Engineer: The target is an antibiotic biosynthesis monooxygenase from Hyphomicrobiales, possibly one domain of it. The site is mostly helical, with a loop and a little strand, and the binder is an antibody Fv.

Target: MIVEATNYFAKEGLADAVLKQRREASDIRHRLGLAPGLILLKLEGDGPDVRWECRFASREAYEADRAARAASPDFEEARRAMHRLLVKFERHVSMEADAGGHTFQSG

Starting design: VH: QVQLVQSGAEMKKPGASVKVSCKASGYTFGFAMMHWVRQAPGQGLEWMGWIIPRLDLTNYAQKFQDWVTMTRDTSINTAYMELRLRSDDTAVYYCAREDLLDSDDLDYDWGQGTLVTVSS VL: DIQMTQSPSFLSASVGDRVTITCRASQGIINDLAWYQQKPGKAPKLLIYAASSLQRGVPSRFGGSGSGTEFTLTISSLQPEDFATYYCQQGRKVPYTFGPGTKVEIK

The two are predicted to dock like this:
Amino acid sequence: MIVEATNYFAKEGLADAVLKQRREASDIRHRLGLAPGLILLKLEGDGPDVRWECRFASREAYEADRAARAASPDFEEARRAMHRLLVKFERHVSMEADAGGHTFQSG
Amino acid sequence: QVQLVQSGAEMKKPGASVKVSCKASGYTFGFAMMHWVRQAPGQGLEWMGWIIPRLDLTNYAQKFQDWVTMTRDTSINTAYMELRLRSDDTAVYYCAREDLLDSDDLDYDWGQGTLVTVSS
Amino acid sequence: DIQMTQSPSFLSASVGDRVTITCRASQGIINDLAWYQQKPGKAPKLLIYAASSLQRGVPSRFGGSGSGTEFTLTISSLQPEDFATYYCQQGRKVPYTFGPGTKVEIK
């Protein structure tokens, strides 16, 4: 399981604008037939104002998603427009690890 | 080529409102940010606010929060700034479009300005 | 609000001179600073964005530098068409305040 995450650190006063921009990006993903992903808002701590995550069943699925969004002028415009609202942007791609509590019972 | 064409000069009295239009040609509205900036005669530039037309999202300078309304009509690529006028609001009002292009170049285009004169 | 100041307010120079204009912000803005040129009766024209990035179509004699709270615009060899008023503007925090301007006149 591959997880892509983007962390959006808004310019002062613009967290709501960042959220609206991210929602529009997810709407574009939906129109492309892609999973819209999960949008998370900061509740407490020193994290991003807005975070987006999306899970992919395989590397192949992730790469296909990347290709589809790269080929979309709408998505690329939305991606570029987001950066004007931010002081900082982070993108991470990770592989989901087993939590270690998985136990097989055998006779 | 992007052009921003603003409506013509206005003469108004204090207490009246003015609605300045800014029509874009050469591109359709997208996620570009449309700023409104004014300049009183012989004075510097003062930022009033922005609108992102596709999101219908606005952000106003606190000074103008209760006096200005920024709107748009995306079907005719036109942004509007409406201001309830006071005697010190004589100025040239500009719209300005900010957009980041495919090549990471910045587009930044200004309208020609609209003079609003407020006289008693 | 972030206060922006410029120095000098006024400057008289000859064609061929090297001209330096300073802009200061009342709090840190990293590199969210733009420089504009304005001639009488005309709309401003963007010269520099992100403190040091030259806008497309602007002559290479214009340069910007600085970060944090202090920034400079330099014209390496002043040309007749450069006599104008120059404004800085911060883009870090709403309201996006301008400096008061520096008028550059022919000596």

Analyst: Every structure and binding effect here is a computational judgment, with nothing measured. H: and L: mark the binder's heavy and light chains, each numbered sequentially, and target residues have no prefix.

Engineer: Each round builds on the running best. Does H:R54K with H:L55Y strengthen the binder's hold?

Analyst: No, predicted binding gets far weaker, so the starting design stays. In CDR-H2, H:R54 forms salt bridges with E24 and D74, despite nearby R31, while H:L55 rests against K20, Q21 and E24. The variant cannot be placed reliably, and either replacement could be responsible.

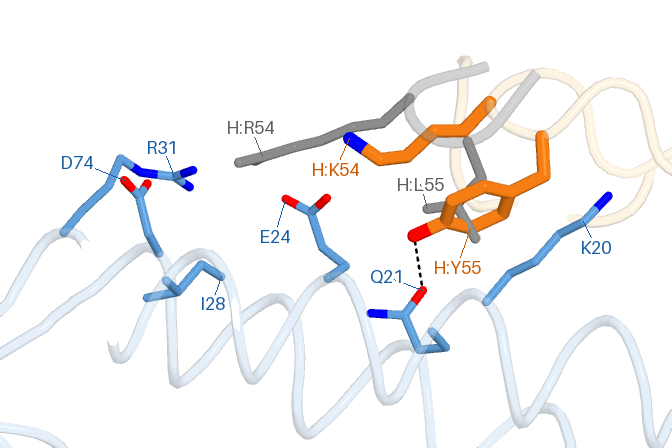
H:R54K and H:L55Y near K20, Q21, E24 and D74, with old side chains gray, new ones orange and target residues blue. These views use one predicted model apiece and draw its polar contacts as dashes; only those that persist from model to model count as bonds in the text.

Engineer: True or false: compared with the running best, L:K93R with L:V94L changes binding very little.

Analyst: False; predicted binding improves, and both carry forward. In CDR-L3, L:R93 keeps lysine's salt bridge to E12, while L:L94 reaches L14 where valine had no lasting contact. H:L100 also trades a backbone hydrogen bond to R80 for contact with A81. Leucine's longer hydrophobic reach may help, though the replacements are not separated.

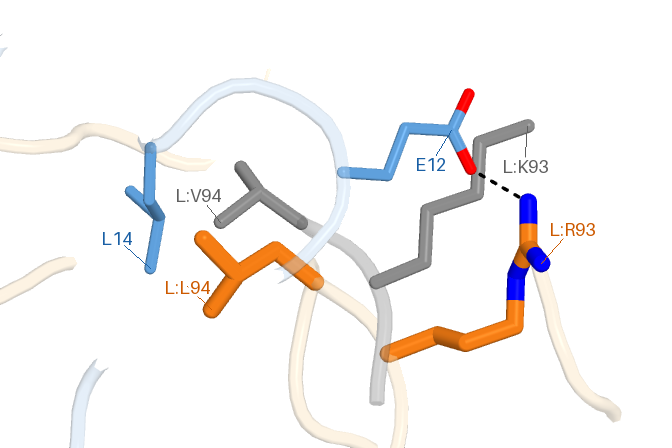
L:K93R and L:V94L with E12 and L14.

Engineer: Your verdict on H:L55F, L:Q55R and L:G91S together: help, hindrance or neither?

Analyst: A predicted help, and this becomes the running best. H:F55 keeps leucine's partners and adds A17, plausibly because its ring covers more helix. Position L:55 makes no stable contact either way, and L:S91 loses glycine's faint touch on K11. The binder also shifts: H:M33 meets L14, H:L57 meets D16 and H:L101 meets R80, while H:F31 leaves Q21, E24 and I28. No single replacement can take the credit.

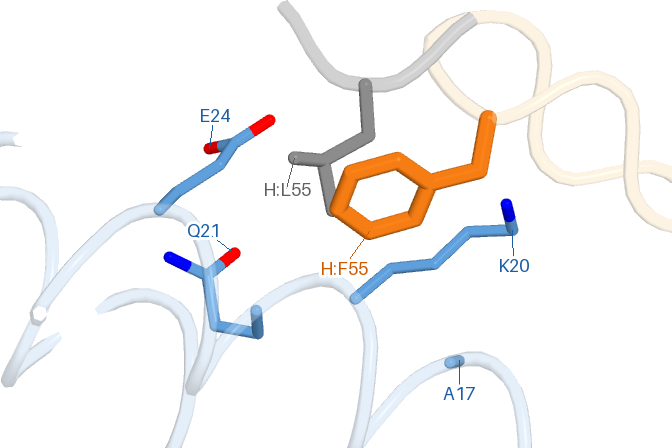
H:L55F with A17, K20, Q21 and E24.

Engineer: What does L:R93Y do to binding?

Analyst: It greatly weakens predicted binding and is dropped. In this pose both arginine and tyrosine only graze E12, and H:L101 gains a backbone hydrogen bond to R80, so the contacts explain little. Losing a positive charge near E12 may matter.

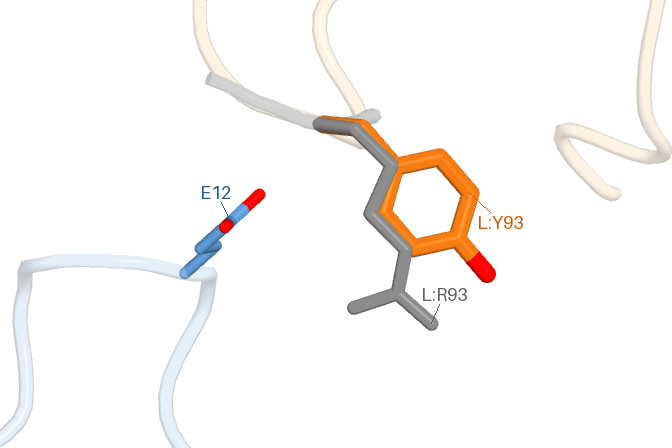
L:R93Y with E12.

Engineer: Describe how the L:L94D variant binds compared with the running best.

Analyst: Far more weakly, by prediction, so leucine stays. L:L94 now lies against E12 and makes a backbone hydrogen bond to it, whereas the variant has no dependable placement. Aspartate offers less nonpolar surface and may repel that glutamate.

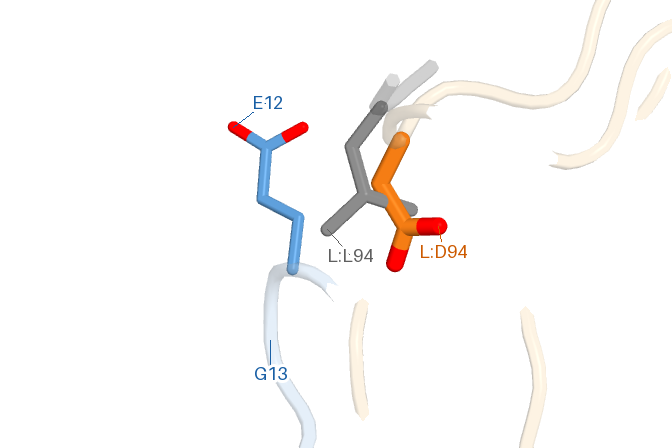
L:L94D overlaid on the earlier pose, with E12 and G13.

Engineer: Does H:S103A with L:L94F strengthen the hold?

Analyst: No, modelled binding gets much weaker, and neither is kept. H:S103, in CDR-H3, only brushes R84, while L:L94 engages E12. A ring may fit poorly against that loop, but the new arrangement is uncertain and the alanine could contribute.

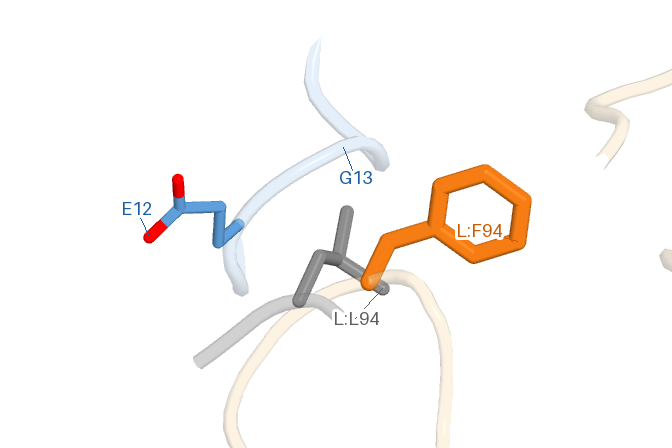
L:L94F with E12 and G13.

Engineer: True or false: combining H:L100W, H:L101D and L:L94Y changes binding very little.

Analyst: False; predicted binding deteriorates sharply, so all three leucines stay. H:L100 skims R80, A81, R84 and L85, H:L101 leans on R80 and A81, and L:L94 meets E12. No clear pose emerges for the variant. Two bulky rings may crowd the interface, and aspartate may sacrifice packing despite the nearby arginine.

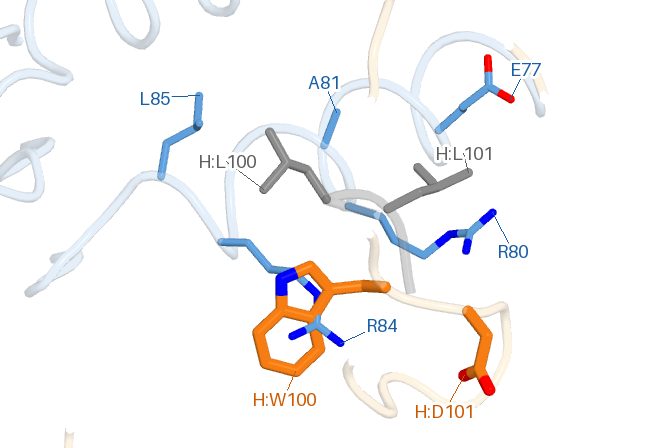
H:L100W and H:L101D overlaid on the earlier pose, with R80, A81, R84 and L85.

Engineer: Is H:I52L a help, a hindrance or neither?

Analyst: A large predicted hindrance, and it is discarded. H:I52, in CDR-H2, touches L14 and A17 only lightly, yet leucine leaves the binder's position unresolved. Those contacts don't explain it; perhaps isoleucine's branching near the backbone supports the loop's shape.

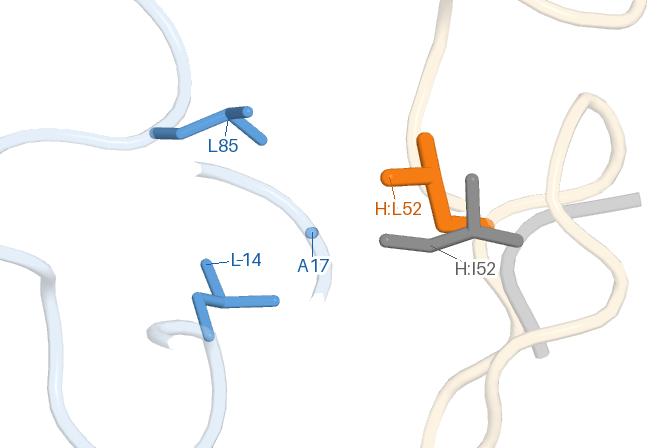
H:I52L with L14, A17 and L85.

Engineer: What does H:R54Y with L:L94H do?

Analyst: It weakens computed binding severely, so the running best stands. H:R54 hydrogen-bonds to Q21 and pairs with E24's charge, a pairing tyrosine cannot supply. Histidine also puts a polar ring where leucine meets E12. Without a trustworthy new pose, both remain suspects.

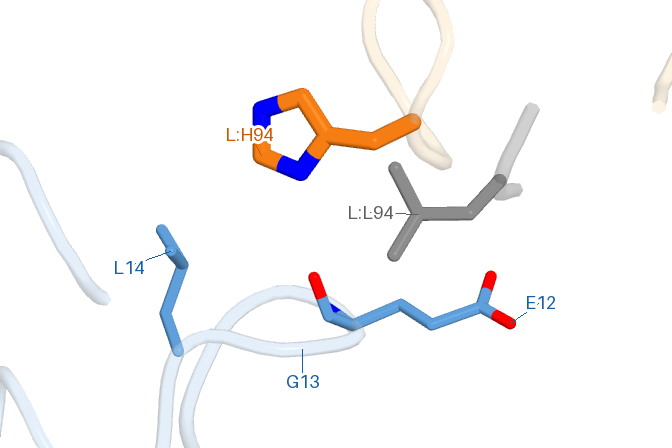
L:L94H with E12, G13 and L14.

Engineer: Describe binding when L:L94H comes with H:W50L instead.

Analyst: It is expected to be far weaker than the running best, and neither is kept. H:W50, in CDR-H2, covers G13 and L14, which smaller leucine may fail to do. The variant's contacts are uncertain, and histidine, shared with the previous round, could account for the loss too.

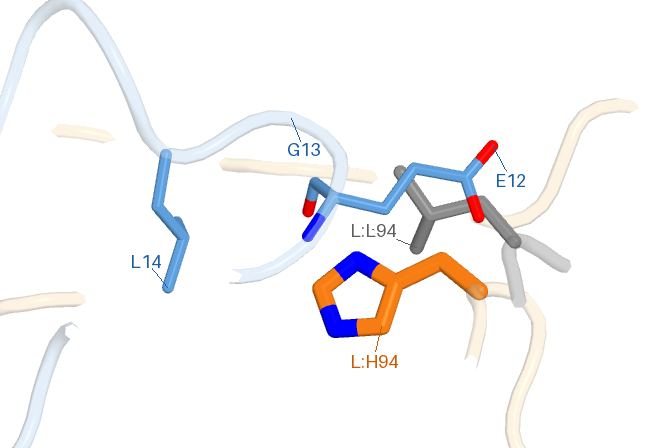
L:L94H beside E12, G13 and L14.

Engineer: Do H:L101E, H:D102S and L:R93K strengthen the hold?

Analyst: No, predicted binding gets far weaker, and all are dropped. H:L101 sits against R80 and A81, H:D102 grazes R80 and R84, and L:R93 grazes E12. The variant finds no convincing placement. An acid at H:101 again accompanies a loss, suggesting that nonpolar packing matters there, though neither round isolates it.

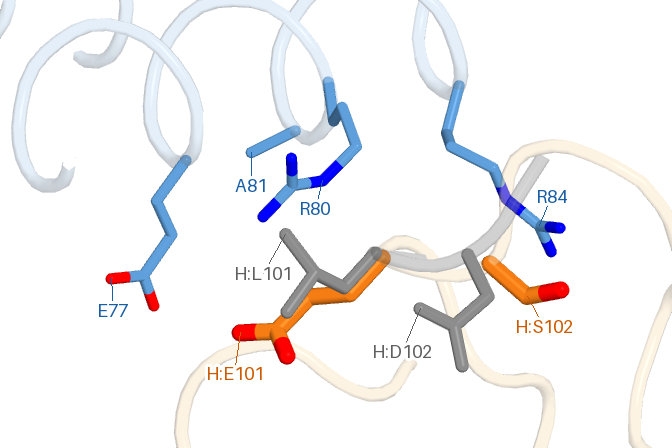
H:L101E and H:D102S with E77, R80, A81 and R84.

Engineer: True or false: H:R54F with H:F55S changes binding very little.

Analyst: False; modelled binding deteriorates greatly, so both are rejected. The existing pair grips the helix from A17 to E24. The new pose is unreliable, but phenylalanine cannot form the E24 salt bridge, and serine is probably too small to cover the same surface.

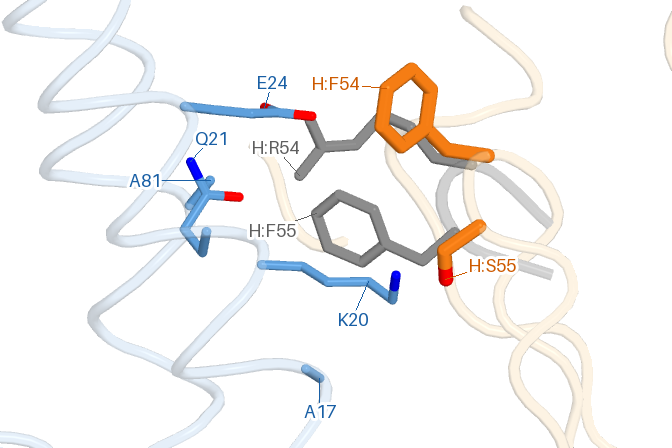
H:R54F and H:F55S overlaid on the earlier pose, with A17, K20, Q21 and E24.

Engineer: Your verdict on H:F31L, H:F55Y and H:L101F?

Analyst: A major predicted hindrance, and none carries forward. H:F31 against E77 and A81, H:F55 along A17 to E24, and H:L101 against R80 and A81 all change shape, leaving no settled pose. Tyrosine at H:55 also features in the first round's loss, so its hydroxyl may be unwelcome, but it never appears alone.

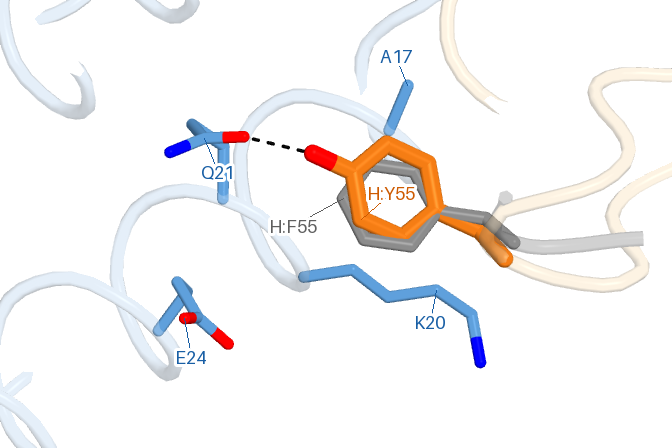
H:F55Y with A17, K20, Q21 and E24.

Engineer: What does H:G30R do to binding?

Analyst: It strengthens predicted binding and joins the running best. Glycine at this CDR-H1 position has no lasting contact, whereas arginine forms a salt bridge with E77. H:L100 also settles against L85. The long, positive side chain probably helps by reaching an acid without giving up an existing contact.

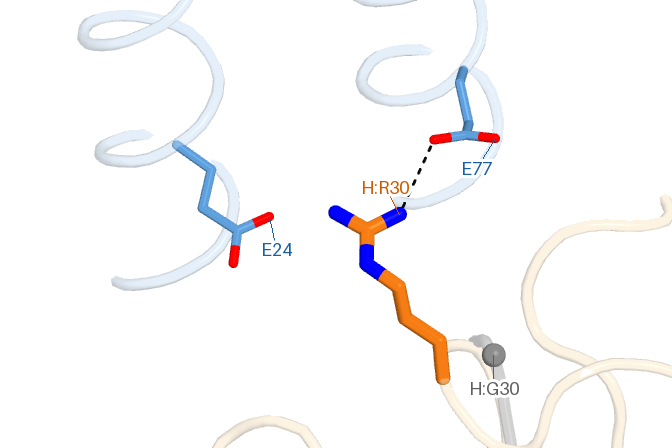
H:G30R with E24 and E77.

Engineer: Describe how H:D105S with L:L94P compares with that.

Analyst: It binds more weakly in the prediction and is set aside. H:D105's backbone hydrogen bond to R84 fades to a light touch with serine. Proline still lies against E12 but loses the backbone hydrogen bond, possibly because it lacks an amide hydrogen. A new salt bridge from H:E98 to R84 apparently fails to compensate.

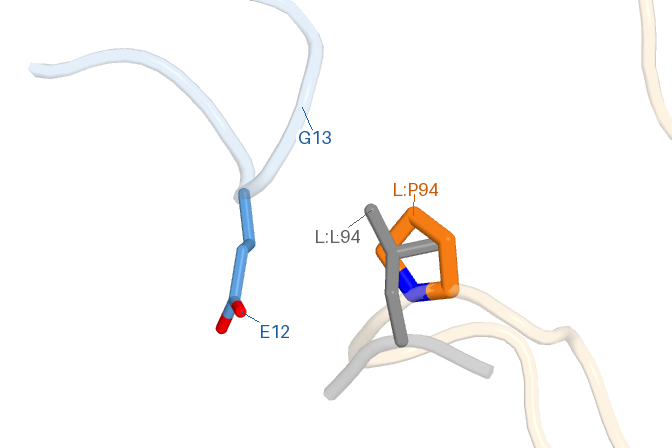
L:L94P with E12 and G13.

Engineer: Do H:N59S, H:L100I and L:L94M strengthen the hold?

Analyst: No, computed binding gets far weaker, and the running best stays. H:N59 brushes G13, H:L100 meets L85 and L:L94 holds E12. The variant cannot be positioned with confidence, so the cause is unclear, though such mild replacements suggest that exact shape matters.

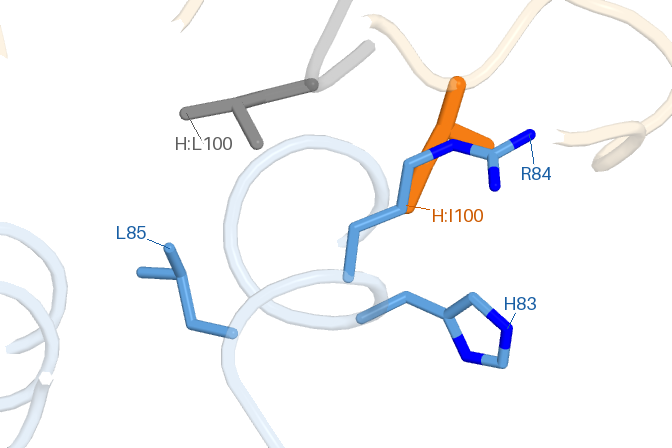
H:L100I overlaid on the earlier pose, with H83, R84 and L85.

Engineer: True or false: H:F31R changes binding very little.

Analyst: False; predicted binding deteriorates steeply, so phenylalanine stays. Arginine abandons E77 and A81 and lies against R84, where like charges probably repel. Contacts from H:R54 to Q21, H:L100 to L85 and H:L101 to R80 disappear. New ones, including a salt bridge from H:D99 to R84, seem insufficient.

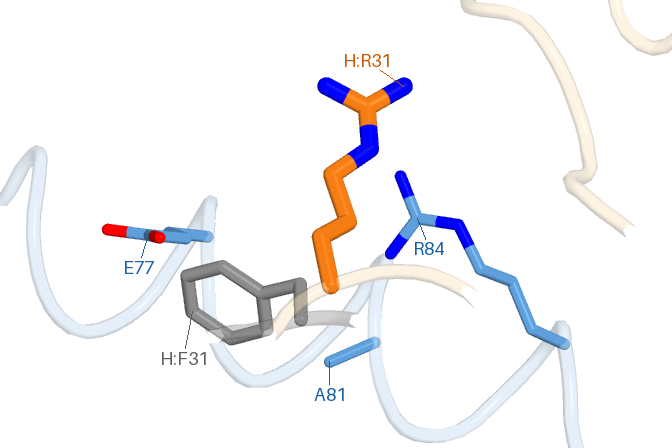
H:F31R with E77, A81 and R84.

Engineer: Which design is best overall?

Analyst: The one carrying H:G30R, H:L55F, L:Q55R, L:G91S, L:K93R and L:V94L, predicted to bind far better than the start.

Final design: VH: QVQLVQSGAEMKKPGASVKVSCKASGYTFRFAMMHWVRQAPGQGLEWMGWIIPRFDLTNYAQKFQDWVTMTRDTSINTAYMELRLRSDDTAVYYCAREDLLDSDDLDYDWGQGTLVTVSS VL: DIQMTQSPSFLSASVGDRVTITCRASQGIINDLAWYQQKPGKAPKLLIYAASSLRRGVPSRFGGSGSGTEFTLTISSLQPEDFATYYCQQSRRLPYTFGPGTKVEIK

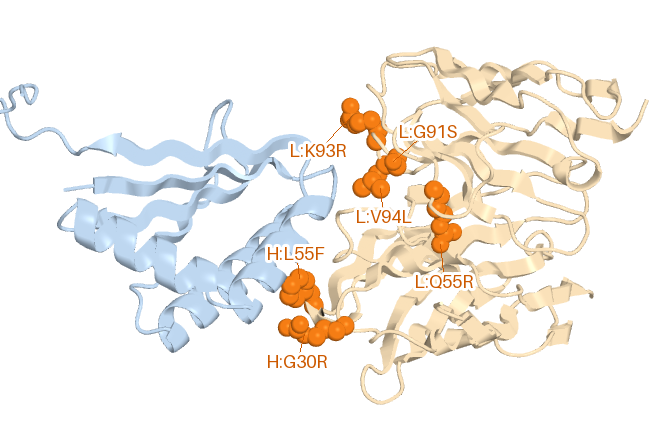
The whole final complex, with the target pale blue, the binder pale orange and side chains that differ from the start as orange spheres.

Engineer: What does this target want from a binder?

Analyst: The predictions favor hydrophobic packing accompanied by arginines that reach the target's acids: H:R30 to E77, H:R54 to E24 and L:R93 to E12. They favor aromatic rings at H:31 against E77 and A81, H:50 over G13 and L14, and H:55 along A17 to E24. Leucines suit H:57 beside A17, H:100 at L85, H:101 at R80 and A81, and L:94 at E12, supported by backbone hydrogen bonds to E12 and R84.

Single replacements argue against arginine at H:31, leucine at H:52, tyrosine at L:93 and aspartate at L:94. Combined replacements, less conclusively, discourage acids at H:101, losing H:R54 and other substitutes for L:L94. Added charge fares best in these predictions where it gains a partner without displacing a side chain that already packs against the target.